Interviewer: The target is a putative gamma-glutamylcyclotransferase from Penicillium: MNRAQPGPMARKFIKANLEAPQKDQPPLDSLYSEVDWSYYPFQSQYYFFYGSLMDPATLARVLQLPEAPRLRPAKVIGYHTELWGPYPALLDGPPLHSVEGFACEILQKKHSDLLQAYETVAYCLKPCFIDLLDGVHGVETVEGATFIWDGDRTELRDGDFNLKHYLREQSLERLD

The starting binder is an 80-residue miniprotein: EKIKIFLIQRDLQKIQLFIKKGNFTPKEAEELIEIISTLIKILSSVTDEDLKEMKDDISKKLEKAKEYLEEYADDEEEFE

Co-folded model of the target and the binder:
């Protein structure tokens, strides 16, 4: 035994903090039915990243840019993550639970399309509030979007995403 | 503006259910008050007259939740 691992009590504490009411919540679609997504034009907005796209090199490659747009430290409140294999999956969570990550302003529709293709059909782009943590006068809350898990919930496992570990594994698989 | 209303409504519903469950500390109440205050501020930016009824309803519910949590955070014997 080389090192202590996060124990079952830490996992139980995290789950207890995620103990939202199990009652049926009104479906989010009741408000979405009033929004005409088919006529909603692209707009420049912040995108929140909590997985591989937090890495500037990965983001630049996906967007087909020589360098990444500026990534700002950020969080979203009312969400939690689980793991889909090596990848994090963002899900609805308790109102006090936050997920830390980075936010980047996406200025062109083609870049949004590239991000959506990278995330595939397992995730869907949804609006969210994003807290930008590097503001001069404290946290700044902006309207933006993020990638929400849209696949089979039974494929998800408890666990934490580690960007450095992910990048190390990816680097070992690449020739470049 | 409809997306903004949707997001605020989603957060309000989660907060209302959290409060009804009753398993929170005064510190958590203070954190919720801060979140609600942010939502009220964001909601105040909505100017679309077609959304006014929804805005007013959501605003009332946010203020009621905030008021309840403020009384809870004053978890002293009798300070009325």
């Amino acid at each position: 035994m080389n090192r202590a691992q996060p124990g079952p009590m830490a996992r139980k504490f995290i789950k207890a903090n995620l103990e939202a009411p199990q009652k049926d919540q009104p479906p989010l679609d009741s408000l979405y039915s009033e929004v005409d997504w088919s006529y909603y034009p692209f707009q420049s907005q912040y995108y929140f990243f909590y997985g591989s796209l937090m890495d500037p090199a990965t983001l630049a490659r996906v967007l087909q840019l020589p360098e990444a747009p500026r990534l700002r430290p950020a969080k979203v409140i009312g969400y939690h993550t689980e793991l889909w294999g090596p990848y994090p999956a963002l899900l609805d969570g308790p109102p006090l639970h936050s997920v830390e990550g980075f936010a980047c302003e996406i200025l062109q529709k083609k870049h949004s399309d590239l991000l959506q293709a990278y995330e595939t059909v397992a995730y869907c782009l949804k609006p969210c509030f994003i807290d930008l943590l590097d503001g001069v006068h404290g946290v700044e809350t902006v309207e933006g979007a993020t990638f929400i898990w849209d696949g089979d919930r039974t494929e998800l496992r408890d666990g934490d995403f580690n960007l450095k570990h992910y990048l190390r594994e990816q680097s070992l698989e690449r020739l470049d | 503006e409809k997306i903004k209303i949707f997001l605020i409504q989603r957060d309000l519903q989660k907060i209302q259910l959290f409060i009804k469950k009753g398993n929170f500390t005064p510190k958590e109440a203070e954190e919720l008050i801060e979140i609600i205050s942010t939502l009220i501020k964001i909601l105040s930016s909505v100017t679309d007259e077609d959304l006014k009824e929804m805005k007013d309803d959501i605003s009332k519910k946010l203020e009621k939740a905030k008021e309840y949590l403020e009384e809870y955070a004053d978890d002293e014997e009798e300070f009325e």

Where do they meet?

Designer: Binder helices 1 and 2 cover a largely nonpolar surface that includes target Leu31, Tyr32, Pro95, Leu96 and Phe129, with acidic Asp92 among them. All structures here, and all verdicts on binding, are computed rather than measured. Each variant is built on and compared with the best design so far, the reference.

Interviewer: Is I5K+E28A predicted to weaken or strengthen the association?

Designer: Weaken it greatly, leaving no reliable pose. In helix 1, Ile5 has no steady target contact, while Glu28 in helix 2 rests on target Leu96. A charge replacing Ile5 might disturb the binder's fold, but either change could be responsible.

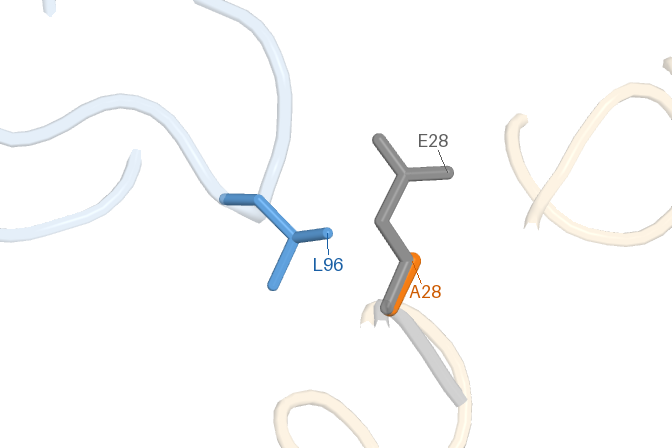
E28A near target Leu96, overlaid on the earlier pose, with the old side chain gray, the new one orange and target residues blue. The close-ups each come from a single predicted structure, whose polar contacts are dashed; the description keeps to bonds found in a majority of the models.

Interviewer: Is K14F+L17I expected to harm or help the complex?

Designer: Harm it. Lys14 in helix 1 forms a salt bridge with target Asp92 and hydrogen bonds to the Gly78 and Gly93 backbone. Phenylalanine lies against target Leu28 and Asp92 but can make neither kind of bond, a likely cost. Ile17 only grazes target Leu28.

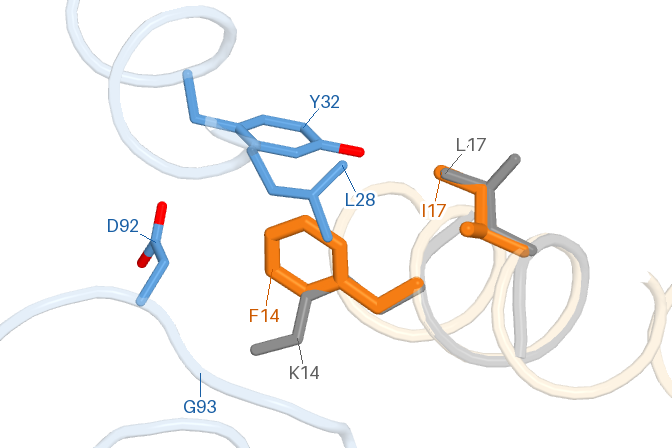
K14F+L17I near target Leu28, Asp92 and Gly93, with the old binder overlaid on the new pose.

Interviewer: Stronger or weaker predicted binding for I3L+Q13F+K21Y?

Designer: Weaker. Ile3 touches target Trp37, Tyr40 and Pro127, whereas leucine keeps only Tyr40. Phe13 gains target Pro21 and Leu28, apparently without compensating, and position 21 stays out of contact.

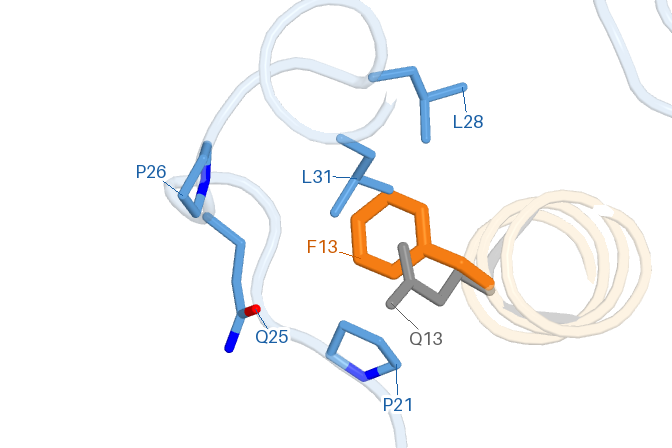
Q13F near target Pro21, Pro26 and Leu28, with the old binder overlaid on the new pose.

Interviewer: True or false: K4N+L7S would outperform the reference in the predictions.

Designer: False, it falls far behind, with no dependable pose. Lys4 merely brushes the target, but Leu7 sits against the target strand at Pro127, Cys128 and Phe129. Small, polar serine probably cannot fill that space.

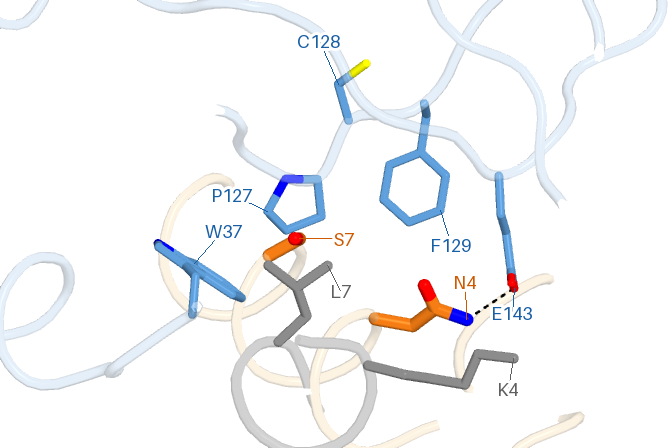
K4N+L7S near target Pro127, Cys128, Phe129 and Glu143.

Interviewer: Does K2T+R10L+L32M weaken or strengthen the modelled association?

Designer: It strengthens it and becomes the reference. Arg10's salt bridge to target Asp92 and its contacts with Leu28 and Tyr79 give way to leucine against target Tyr32. Met32 keeps target Leu96, and Thr2 makes no steady contact. The pose shifts, so credit is uncertain, but that salt bridge appears dispensable.

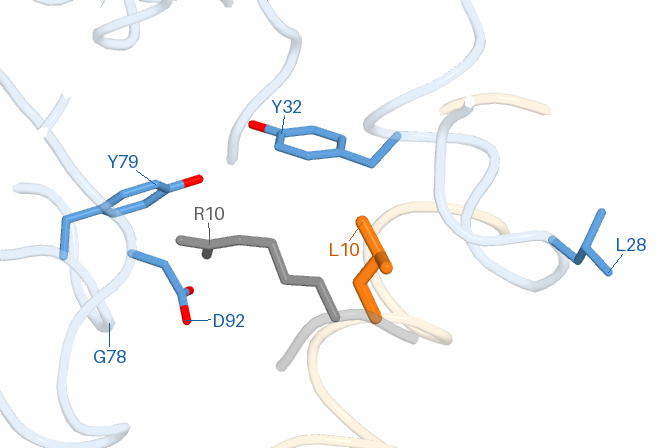
R10L among target Leu28, Tyr32, Tyr79 and Asp92.

Interviewer: Is L10Y+D11H+K20A harmful or helpful, as computed?

Designer: Helpful, and all three changes carry forward. Tyr10 keeps target Tyr32, adds Leu28 and Tyr79, and hydrogen-bonds to Asp92; a ring with a polar tip plausibly suits this mixed patch. His11 leans on target Phe129, which aspartate hardly reached, and Ala20 meets target Glu19. Binder Lys14 also regains a bond to target Gly93 lost in the previous variant.

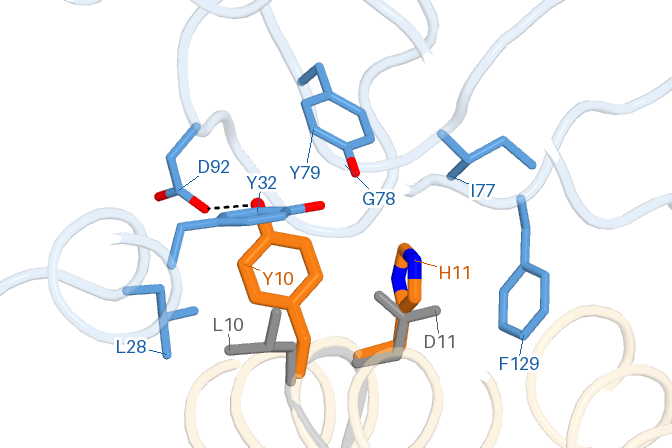
L10Y+D11H near target Tyr32, Tyr79, Asp92 and Phe129, with the old binder overlaid on the new pose.

Interviewer: Pick the word for the predicted binding of L7I+M32W+I35Y: stronger or weaker?

Designer: Weaker, by a wide margin. Ile7 keeps leucine's partners, while in helix 2 Trp32 adds target Pro95 and Tyr35 adds Leu96. Yet the pose moves, and binder His11 loses target Phe129. The larger rings, or isoleucine's branching near the backbone, may spoil the fit.

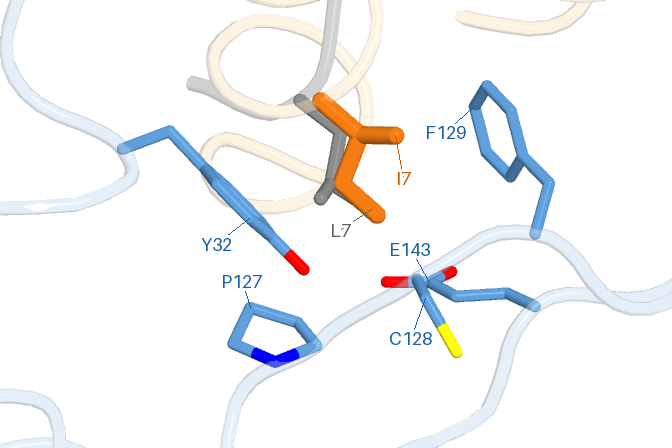
L7I beside target Pro127, Cys128 and Phe129.

Interviewer: True or false: Y10H+A20I is expected to beat the reference.

Designer: False, it underperforms. His10 retains target Tyr32 and the hydrogen bond to Asp92 but loses Leu28 and Tyr79, suggesting that tyrosine's reach matters too. Ile20 trades target Glu19 for Ile14 and Leu18, and the pose shifts.

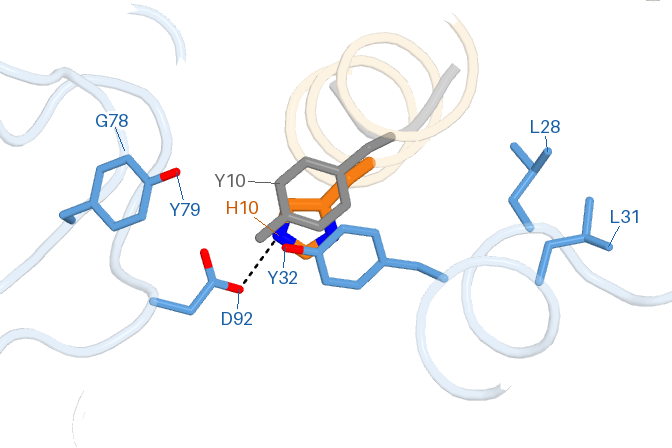
Y10H among target Leu28, Tyr32, Tyr79 and Asp92.

Interviewer: Would K14M+Y68Q weaken or strengthen the computed association?

Designer: Weaken it sharply. Methionine has roughly lysine's length but no charge, and keeps only target Pro95, losing the salt bridge and backbone bonds. Binder Tyr10 loses its bond to target Asp92 as well. In helix 3, Gln68 touches target Phe13, where tyrosine touched Ile14.

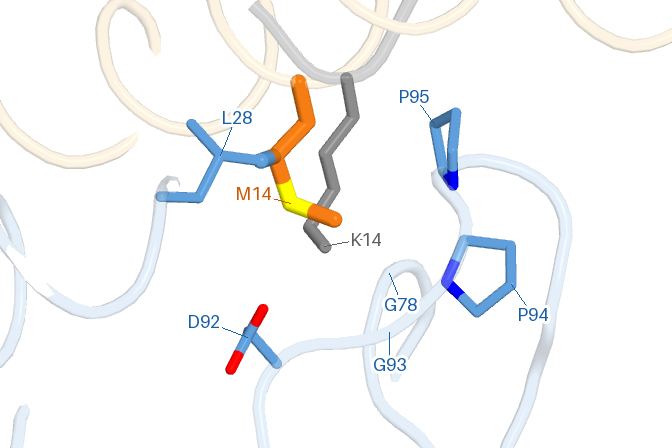
K14M near target Gly78, Asp92, Gly93 and Pro95.

Interviewer: Harmful or helpful in the models: I42E+E70D+D74S?

Designer: Harmful. Glu42 in helix 2 still meets target Phe129, but it puts a charge against an aromatic ring, probably a poorer match than isoleucine. Binder positions 70 and 74 have no steady contact before or after.

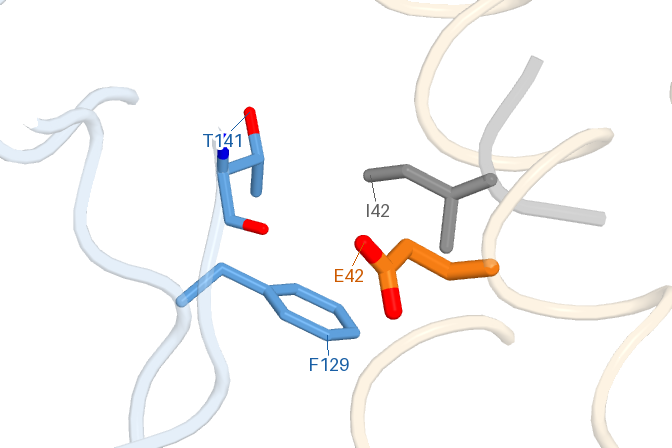
I42E beside target Phe129 and Thr141.

Interviewer: Is L7I+E31Y+M32V predicted to bind more strongly or more weakly?

Designer: Much more weakly. All three positions keep their partners, with Tyr31 and Val32 on target Leu96, so their own contacts don't explain it. The pose shifts, separating binder Phe6 from target Tyr32. Both variants containing Ile7 fare badly, though neither isolates it.

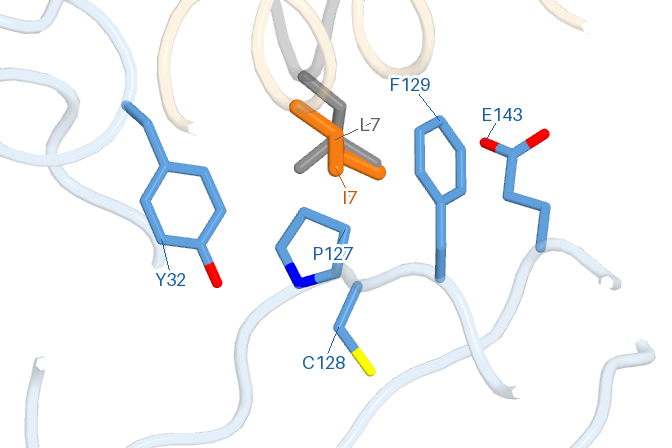
L7I near target Tyr32, Pro127, Cys128 and Phe129.

Interviewer: True or false: the models put K14N+E70D+E71Q ahead of the reference.

Designer: False, far behind. Asn14 keeps only target Pro95. It is polar, but short and neutral, which suggests the site needs lysine's length and charge together. Gln71 also loses glutamate's contact with target Pro6, while Asp70 stays clear of the target.

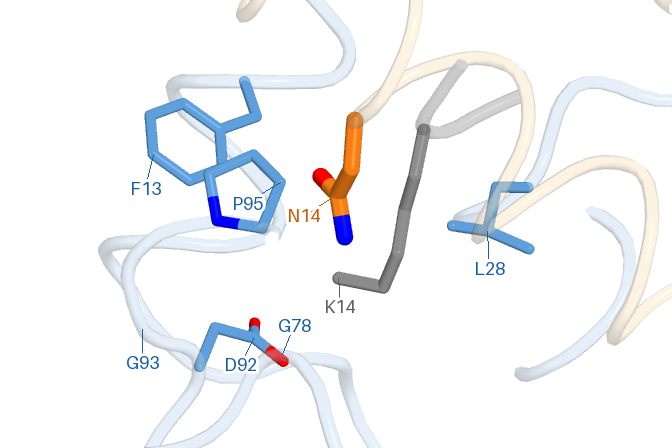
K14N near target Gly78, Asp92, Gly93 and Pro95.

Interviewer: Should we expect L7M+E70Q+E71D to weaken or strengthen the association?

Designer: Weaken it. Met7 reaches the same strand as leucine, but neighboring binder Phe6 loses target Leu31, Tyr32 and Trp37, so leucine's shape may help seat the helix. Asp71 drops target Pro6, and Gln70 makes no steady contact.

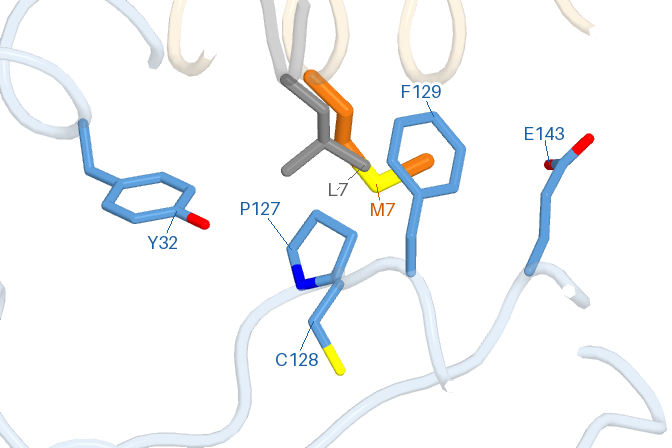
L7M near target Tyr32, Pro127, Cys128 and Phe129.

Interviewer: Is I8W+E31M predicted to be harmful or helpful?

Designer: Neither; it is roughly neutral, and the reference stays. Trp8 rests on target Phe129 as isoleucine did, and Met31 on target Leu96 as glutamate did. Extra nonpolar bulk here seems tolerated but unrewarded.

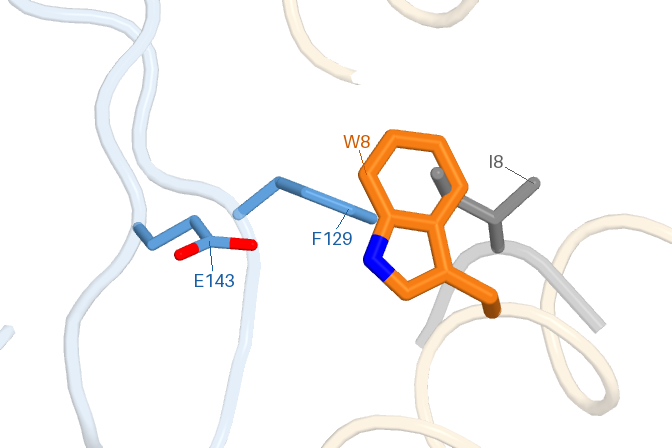
I8W near target Phe129 and Glu143.

Interviewer: Stronger or weaker computed binding with F6L+Q16F+E31K?

Designer: Weaker. Phe6 spans target Leu31, Tyr32, Val35 and Trp37, while leucine keeps only Val35, so this patch probably prefers a broad ring. Phe16 also loses glutamine's contact with target Leu18, and Lys31 scarcely reaches target Leu96.

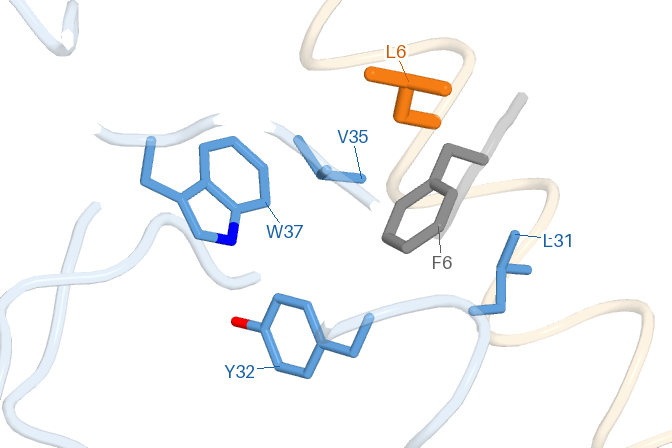
F6L among target Leu31, Tyr32, Val35 and Trp37.

Interviewer: True or false: M54A+Y72F is predicted to outperform the reference.

Designer: True, and it becomes the reference. Neither helix 3 position touches the target steadily, before or after, so direct contacts don't explain the gain. Binder Gln13 picks up target Leu31, perhaps through a small adjustment within the binder.

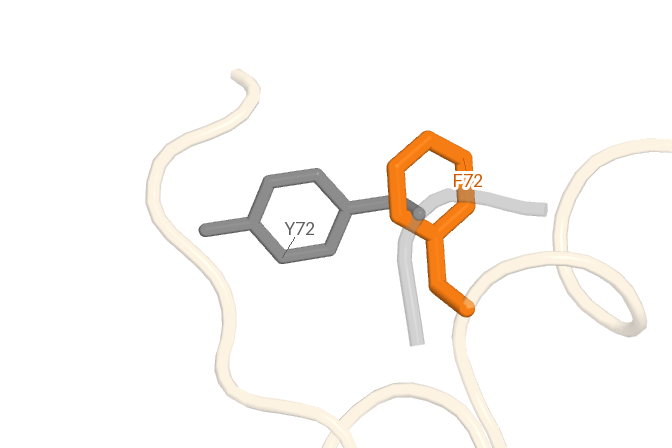
Y72F, with no target residue close enough to be drawn.

Interviewer: Does D57Y+I58Y+Y68F weaken or strengthen the predicted association?

Designer: It weakens it. Tyr57 and Tyr58 make no steady target contact, like the residues they replace, and Phe68 touches target Ala10 instead of Ile14. The pose shifts, and binder Gln13 and Glu31 lose target Leu31 and Leu96, respectively. The added rings may disturb how the helices fit together.

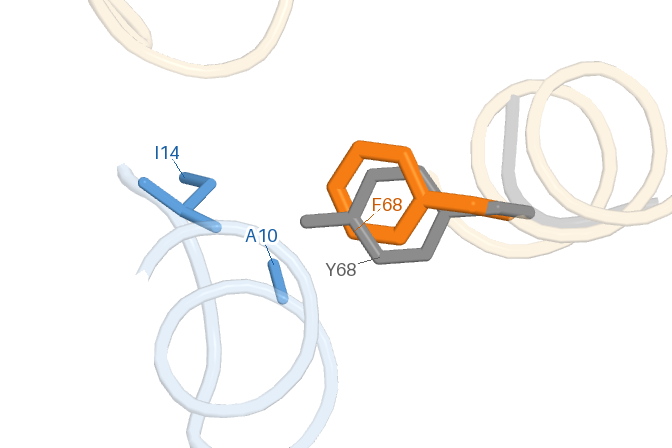
Y68F near target Ala10 and Ile14.

Interviewer: Which design is best overall?

Designer: The one carrying K2T+R10Y+D11H+K20A+L32M+M54A+Y72F, predicted to bind far better than the start, with a confidently modelled interface: ETIKIFLIQYHLQKIQLFIAKGNFTPKEAEEMIEIISTLIKILSSVTDEDLKEAKDDISKKLEKAKEYLEEFADDEEEFE

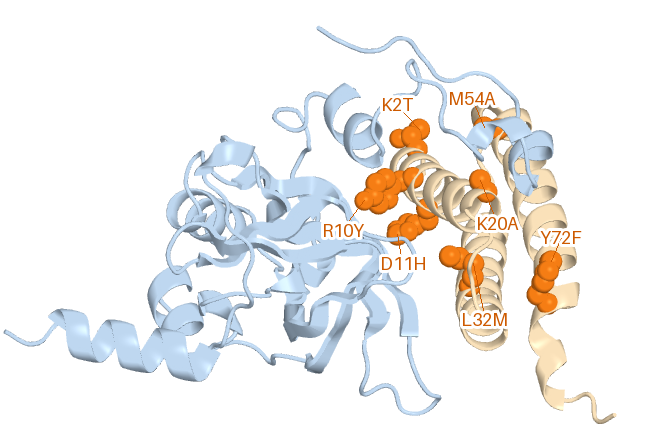
The final complex, with the target pale blue, the binder pale orange and side chains that differ from the start as orange spheres.

Interviewer: What does this target want from a binder?

Designer: The predictions favor nonpolar packing around a polar anchor at target Asp92. Binder position 14 wants long, positive lysine, bonding to that aspartate and the nearby backbone. Position 10 does best as tyrosine, joining a hydrogen bond to aromatic packing. Phe6 suits the target's Leu31, Tyr32 and Trp37 patch, and Leu7 its strand from Pro127 to Phe129. Binder Ile8, His11, Leu39 and Ile42 surround target Phe129, while binder Phe18 and Met32 cover target Pro95 and Leu96.

The models argue against replacing Lys14 or Leu7, shrinking Phe6 or Tyr10, putting a charge at position 42, or adding large rings at 32 and 35. Since every variant combines changes, these preferences are inferences, firmest for Lys14 and Leu7, where several different replacements all accompany weaker predicted binding.